An antibody Fv against MMS19, variant by variant

The binder covers a mostly helical surface of the MMS19 nucleotide excision repair protein from leotiomyceta fungi. Two helical stretches and an adjoining loop form the site, which mixes hydrophobic side chains with polar and charged ones.

Target sequence: MAELQDFMLVAEKDRDEAMRIAGVVASKLESKQTTLIDIVKSLGEYINDEDASIRGKAVSYLTAVIIALPDKFLSRQQIQVLTTFFCARIEDGGSITGLRTLHGMERFDKSMAQDTFRA

Starting Fv: VH: QVQLQQSGPRLVRPSQTLSLTCAISGDSINKYFLFWSWIRQSPSRGLEWLGRTYYQGRWRNDYAVSVKSRITVNPDTSRNQFTLQLNSVTPEDTALYYCARGVGIGFDYAFDYWGQGTLVTVSS VL: QSALTQPASVSGSPGQSITISCTGTSSDVLEDNPVSWYQQHPDKAPKVLLYDNSKRASGVSSRFSGSKSGNTASLTISGLQAEDQADYHCSSALSINYIVFGGGTKLTVL

Structure prediction before any mutation:
């Protein structure tokens, strides 16, 4: 929660600081100090905001965290759910980068390619 | 604060359709990463997940194999609620029925809010 | 039949630690799939205790802990108290489209 608010404050002003904040969150995910469930719950109110700028910052936060994760961290099923999420929000900032990042991860796991082609 | 309030009849005759409604307050039914499930409980089978509805760019449904031919779970975004319809019931469908909100991504999920439960008896 | 097996009952005395197991009937059900745990007092709806194998839900005491090794997940309750007497259920997915619960475990506090 605090990291999301800090990220949103700097997202368009200081890219290096925004990515550092996302890296802290990714480290907390790897060390099990937080979970993907907790992260997506924190986004809930912002991803439905009427202001496209606020939605774009929230989507960009999720994308930045995904960029900072190791390629093997996300399961095939998590990649599928996230891909569907970004596709539905293709006009929000961060979504295209999120899709590209997930696509790169998908190429390391040949079992995931089957489900992606069906979507 | 999220609350799930169940309603519907408690007695259903064999061969009829069991219909239950779960009304949601403090949240919106059409959010990503949420899914809306029906789960029933009986002494012989414990908790049994029946099915869910959820929004991922479009509304989707998943159903347990044991009831797939008889079940429908429908969202109603205008009333912020979802329903269970279970056709052709028998006494084996007698159970305590719960609705539940799930939050999840991939195989990682939790049912973090539950309705109060509705005991449905299927009897002549 | 459930794809997740739990002991039907366990018991313990106040202050003890107890462990409730949840084992997949197929060797790959729980190996890669996270488990969530639910507490249910009599005449009440289940309440989430843990998710993602070991993460405590908001407001859940640190006396509840979870782990998973191979195809077996474990819920451990330390410092057992009378209010811990309840049914405990594990849950996981058989596939992305199909969720199951274990058969449930009745914990008796002696």
């Amino acid at each position: 929660m605090a990291e999301l608010q800090d990220f949103m404050l700097v997202a368009e002003k200081d890219r290096d600081e925004a990515m550092r904040i996302a890296g802290v969150v990714a480290s907390k995910l790897e060390s099990k100090q937080t979970t993907l469930i907790d992260i997506v719950k924190s986004l809930g109110e912002y991803i439905n905001d009427e202001d496209a700028s606020i939605r774009g910052k929230a989507v960009s936060y999720l994308t930045a965290v995904i960029i900072a994760l190791p390629d093997k961290f996300l399961s095939r099923q998590q990649i599928q759910v996230l891909t569907t999420f970004f596709c539905a929000r293709i006009e929000d900032g961060g979504s295209i980068t999120g899709l590209r990042t997930l696509h790169g991860m998908e190429r390391f796991d040949k079992s995931m390619a089957q489900d992606t082609f069906r979507a | 604060q999220v609350q799930l309030q169940q309603s519907g009849p408690r007695l259903v005759r064999p061969s009829q359709t069991l219909s239950l409604t779960c009304a949601i307050s403090g949240d919106s039914i059409n959010k990503y990463f949420l899914f809306w499930s029906w789960i029933r409980q009986s002494p012989s089978r414990g908790l049994e997940w029946l099915g869910r509805t959820y929004y991922q760019g479009r509304w989707r449904n998943d159903y347990a194999v044991s009831v797939k031919s008889r079940i429908t779970v429908n969202p109603d975004t205008s009333r912020n609620q979802f329903t269970l319809q279970l056709n052709s019931v028998t006494p084996e469908d007698t159970a305590l029925y719960y609705c539940a909100r799930g939050v999840g991504i991939g195989f990682d999920y939790a049912f973090d809010y539950w309705g109060q439960g509705t005991l449905v008896t299927v009897s002549s | 039949q459930s794809a997740l097996t739990q002991p039907a009952s366990v018991s313990g005395s106040p202050g003890q630690s107890i462990t409730i197991s949840c084992t997949g009937t197929s060797s790959d059900v729980l190996e890669d799939n996270p488990v969530s745990w639910y507490q249910q007092h009599p005449d009440k709806a289940p309440k989430v205790l843990l998710y993602d194998n070991s993460k405590r839900a908001s407001g859940v005491s640190s006396r509840f802990s979870g782990s998973k090794s191979g195809n077996t997940a474990s819920l451990t309750i330390s410092g057992l108290q009378a209010e811990d007497q309840a049914d405990y259920h594990c849950s996981s997915a058989l596939s992305i489209n199909y969720i199951v619960f274990g058969g449930g475990t009745k914990l008796t506090v002696l």

All structures and changes in binding here are computed, and none has been checked by experiment. Binder residues carry HC or LC for the heavy or light chain and are numbered sequentially along each chain. Unprefixed residues belong to the target. Each variant is built on, and compared with, the best design so far, called the incumbent.

If HC Q56→F is made, the Fv is predicted to bind better. The starting design has no reliable pose, whereas this variant settles with the new CDR-H2 ring against target V81, T84 and F85. Covering that largely nonpolar patch plausibly helps in this background, and the edit is kept.

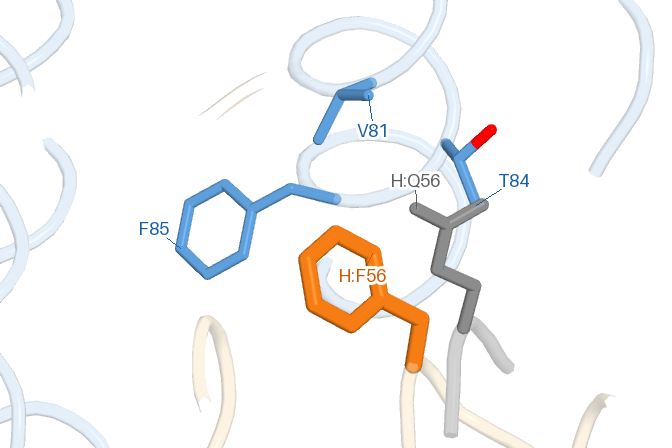
HC Q56→F beside V81, T84 and F85, with the old side chain gray, the new one orange and target residues blue. Throughout, dashed lines are the polar contacts of just the one model drawn; only those that persist from model to model count as bonds in the text.

After HC K31→T + LC K55→R, predicted binding improves. In CDR-H1, HC K31 forms a salt bridge with E45 and touches N48; the shorter threonine rests on G44 and hydrogen bonds to N48. In CDR-L2, arginine keeps the lysine's contact with T35 and adds a hydrogen bond to the Q33 backbone. Either new hydrogen bond could contribute, and both edits carry forward.

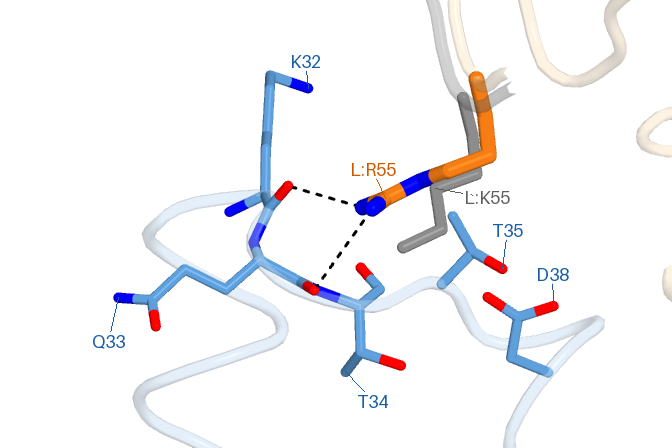
LC K55→R beside target K32, Q33, T34, T35 and D38.

The expectation for HC F33→I + HC I105→N is much weaker binding. In the incumbent, HC F33 in CDR-H1 lies against V40, V81, L82 and F85, while HC I105 in CDR-H3 meets L36, Q78, V81 and L82. The variant cannot be placed reliably. Shrinking one side chain and making the other polar probably undermines the hydrophobic center of the interface, and the incumbent stays.

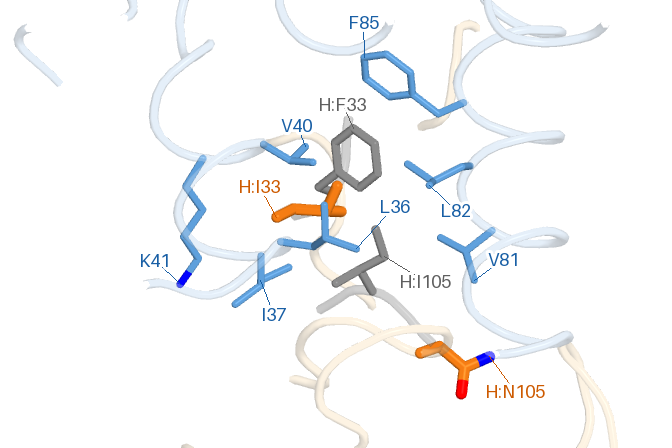
HC F33→I + HC I105→N among target L36, I37, V40, V81, L82 and F85.

Following HC F56→Y + HC Y109→V, the target is predicted to be bound about as well as by the incumbent. Tyrosine at HC 56 keeps V81 but gives up T84 and F85, and HC Y32 trades packing on A88 and R89 for a hydrogen bond to the F85 backbone. In CDR-H3, either residue at HC 109 only grazes I37. Both edited positions seem tolerant, but neither edit is kept.

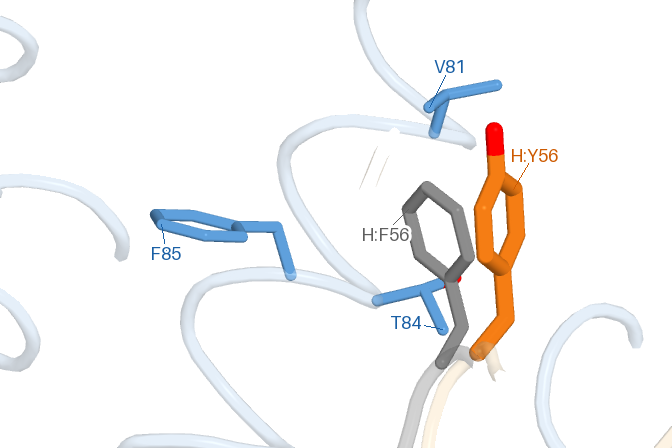
HC F56→Y beside target V81, T84 and F85.

The variant HC V103→W + HC F107→N is classed as reducing predicted affinity. Both edits lie in CDR-H3. Tryptophan adds D38 to the valine's contacts with I37 and K41, and asparagine keeps Q77 while hydrogen bonding to S75. More packing appears elsewhere, although HC T31 loses its hydrogen bond to N48. The contacts do not readily explain the decline, and both edits are dropped.

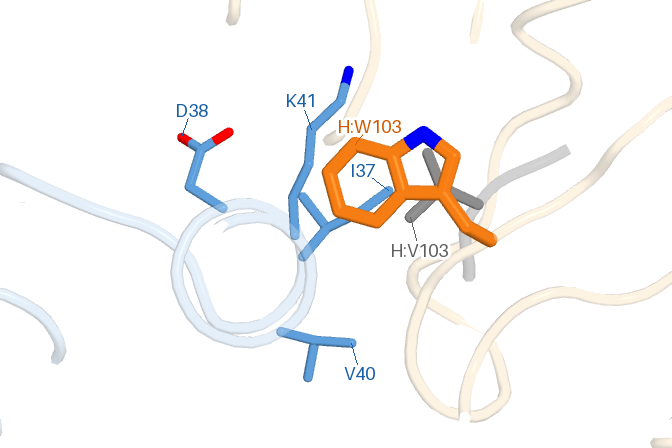
HC V103→W beside target I37, D38, V40 and K41.

If HC Y32→W + HC F107→L is made, binding is predicted to be stronger. In CDR-H1, tyrosine covers F85, A88 and R89, whereas tryptophan reaches I47, T84, F85 and A88, spanning both helical stretches. Leucine keeps the phenylalanine's contact with Q77. Meanwhile HC F56 loses F85 and HC I105 loses V81. The broader ring may contribute, though the edits are not tested apart. This variant becomes the incumbent.

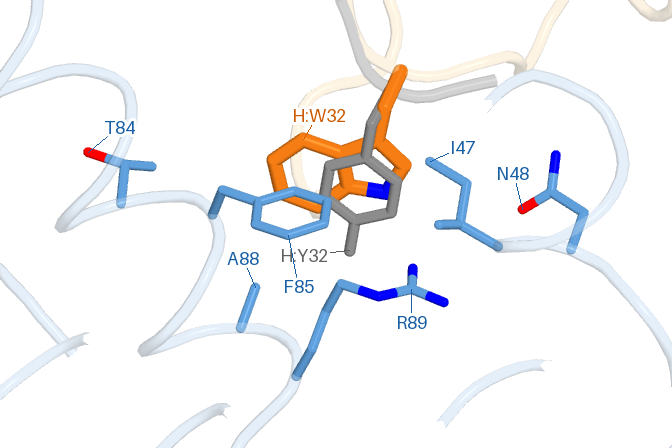
HC Y32→W beside target I47, N48, T84, F85, A88 and R89.

After HC R60→G + LC Y51→F, computed binding falls sharply. HC R60 in CDR-H2 only skims T84, while the framework residue LC Y51 lies against I37 and hydrogen bonds to D38. The variant has no trustworthy pose. Phenylalanine lacks the hydroxyl for that bond, and glycine may loosen its loop, so either edit could be responsible. Both are dropped.

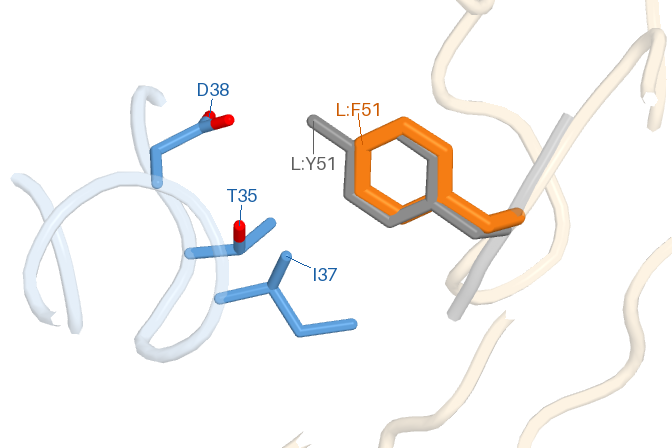
LC Y51→F beside target T35, I37 and D38.

HC A110→R is expected to weaken binding greatly. This CDR-H3 alanine only brushes I37, yet with arginine no dependable pose emerges. A light contact does not guarantee spare room: a larger side chain may crowd the interface. Alanine stays.

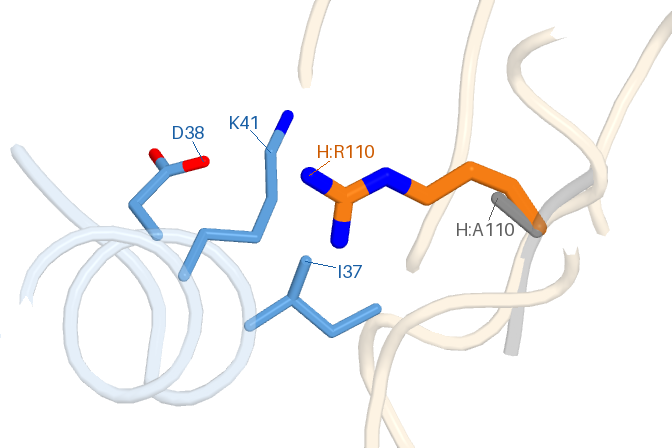
HC A110→R, laid onto the incumbent's pose, near target I37, D38 and K41.

Following HC V103→L + HC D112→A, the target is predicted to be bound far less well. Leucine keeps I37 but loses K41, and alanine removes the salt bridge from CDR-H3 to that same lysine. The pose shifts, and LC Y51 loses its hold on I37 and D38. New contacts from HC W32, HC F56 and HC R60 apparently cannot compensate, and neither edit is kept.

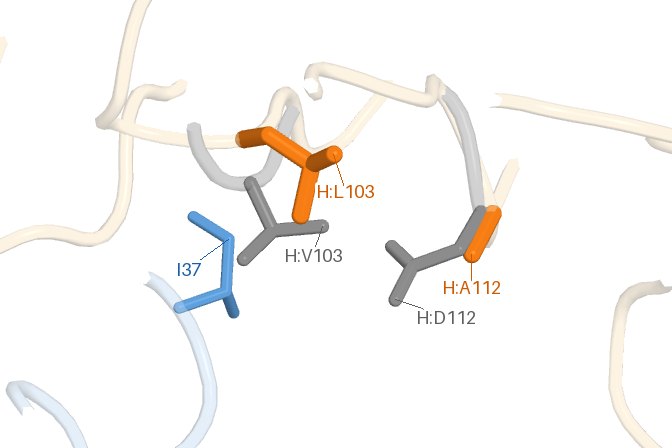
HC V103→L + HC D112→A near target I37, with the incumbent laid onto the variant's pose.

HC V103→Q is classed as strongly reducing predicted affinity. Valine sits against I37 and K41, whereas the glutamine variant finds no convincing pose. This lone edit suggests that the spot suits a compact, nonpolar side chain, consistent with the losses in the tryptophan and leucine variants. Valine stays.

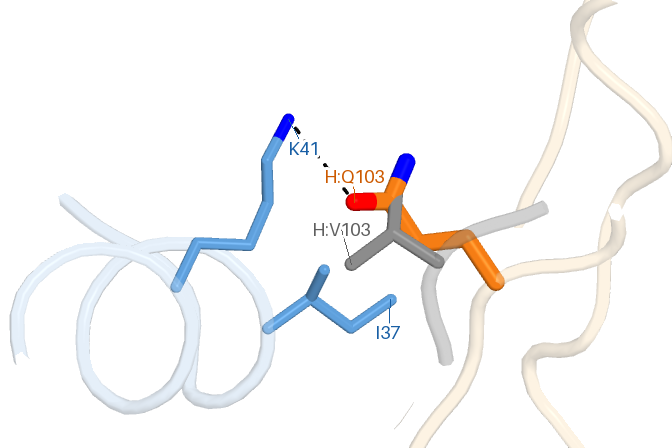
HC V103→Q beside target I37 and K41.

If HC F56→V + HC D112→Y is made, the Fv is predicted to bind far worse. In this incumbent HC F56 only grazes V81 and T84, while HC D112 pairs with K41. The variant cannot be positioned with confidence. Tyrosine cannot supply that salt bridge, a plausible cost, though the valine may share the blame. Both edits are discarded.

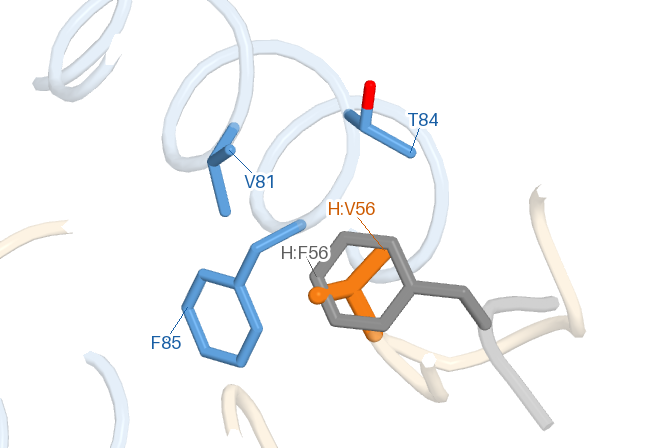
HC F56→V beside target V81, T84 and F85.

Modelled binding after HC R60→K + HC D108→F is greatly reduced. Lysine brushes T84 as arginine does, and in CDR-H3 phenylalanine meets I37 as aspartate does. These contacts leave the loss unexplained, and the incumbent stays.

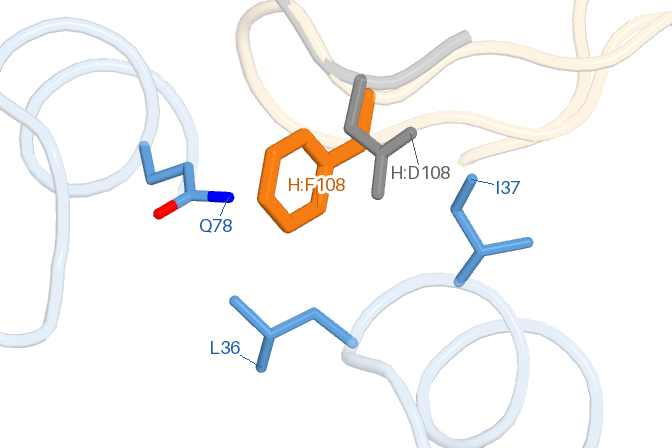
HC D108→F beside target L36, I37 and Q78.

The expectation for HC T31→K + HC R60→K is much weaker binding. HC 31 still rests on G44 and HC 60 still skims T84, so again the contacts offer no explanation. Every variant replacing HC R60 fares badly, hinting at a structural role, but each carries another edit. Neither lysine is kept.

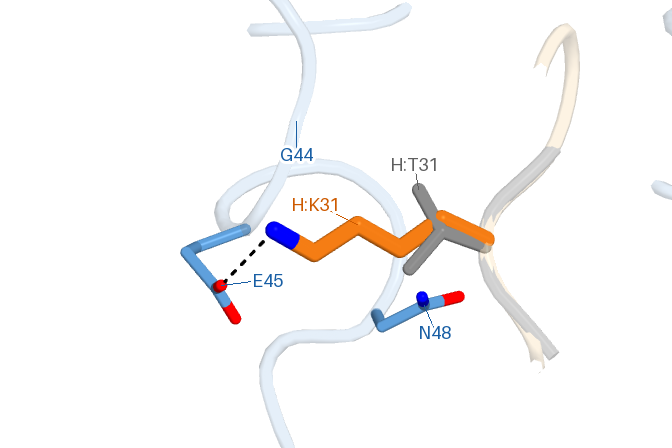
HC T31→K beside target G44, E45 and N48.

Following HC F56→Q, the target is predicted to be bound about equally well. Both side chains make only glancing contact with V81 and T84, and LC Y51 gains packing on D38. The ring that helps the starting design now seems dispensable, perhaps because HC W32 covers T84 and F85. The incumbent keeps phenylalanine.

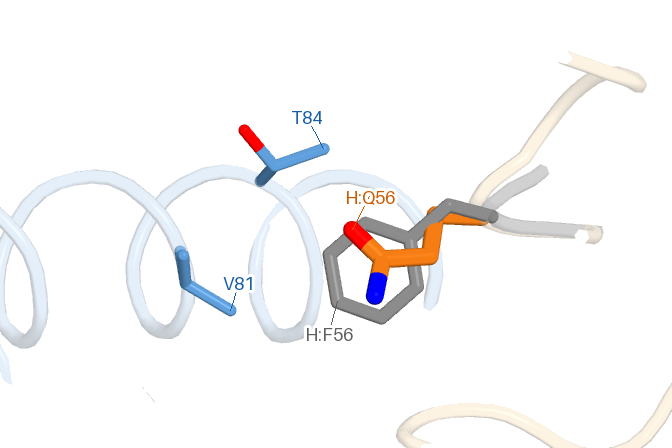
HC F56→Q beside target V81 and T84.

HC F33→I + HC A110→V is classed as sharply lowering predicted affinity. Isoleucine holds V40 but loses V81 and F85, while valine presses on I37 where alanine only brushes it. HC W32 also loses A88, although LC I96 gains Q80. Lost aromatic coverage and crowding at HC 110 are both plausible causes, and both edits are dropped.

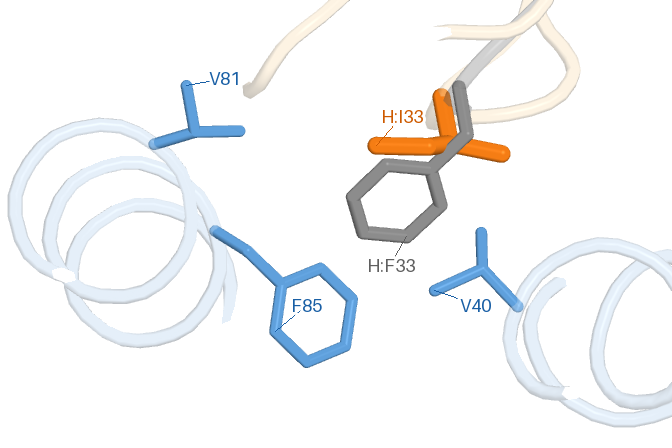
HC F33→I beside target V40, V81 and F85.

The best design overall carries HC K31→T + HC Y32→W + HC Q56→F + HC F107→L + LC K55→R. It has a confidently modelled interface and is predicted to bind far better than the start.

Final Fv: VH: QVQLQQSGPRLVRPSQTLSLTCAISGDSINTWFLFWSWIRQSPSRGLEWLGRTYYFGRWRNDYAVSVKSRITVNPDTSRNQFTLQLNSVTPEDTALYYCARGVGIGLDYAFDYWGQGTLVTVSS VL: QSALTQPASVSGSPGQSITISCTGTSSDVLEDNPVSWYQQHPDKAPKVLLYDNSRRASGVSSRFSGSKSGNTASLTISGLQAEDQADYHCSSALSINYIVFGGGTKLTVL

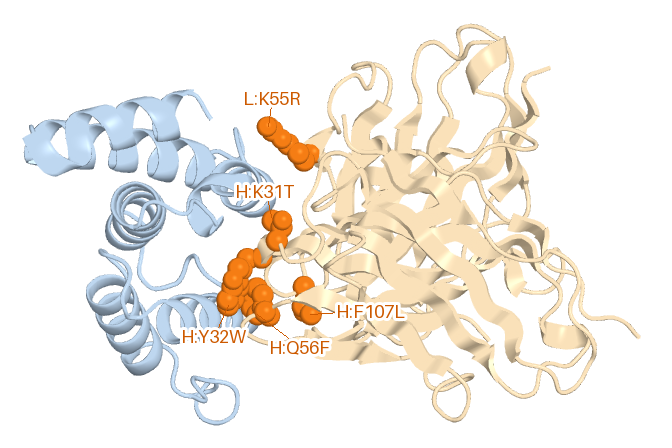
The final complex, with the target pale blue, the binder pale orange and side chains that differ from the start as orange spheres.

The predictions favor a hydrophobic center spanning both helical stretches: aromatic HC W32 and HC F33 over V40, I47, V81 and F85, compact HC V103 against I37 and K41, and aliphatic HC I105 against L36 and L82. Beside it they favor polar partners, with HC D112 pairing with K41, the LC Y51 hydroxyl reaching D38, and LC R55 engaging D38 and the Q33 backbone. Small HC T31 and nonpolar HC L107 complete the rim. Many of these preferences rest on paired edits, so individual contributions remain uncertain.

HC 56 and HC 109 appear to allow some variety. The predictions argue against enlarging HC A110, placing a long or polar residue at HC 103, thinning the hydrophobic center or removing the acid opposite K41. They also favor leaving HC R60 and HC D108 alone, however modest their contacts look.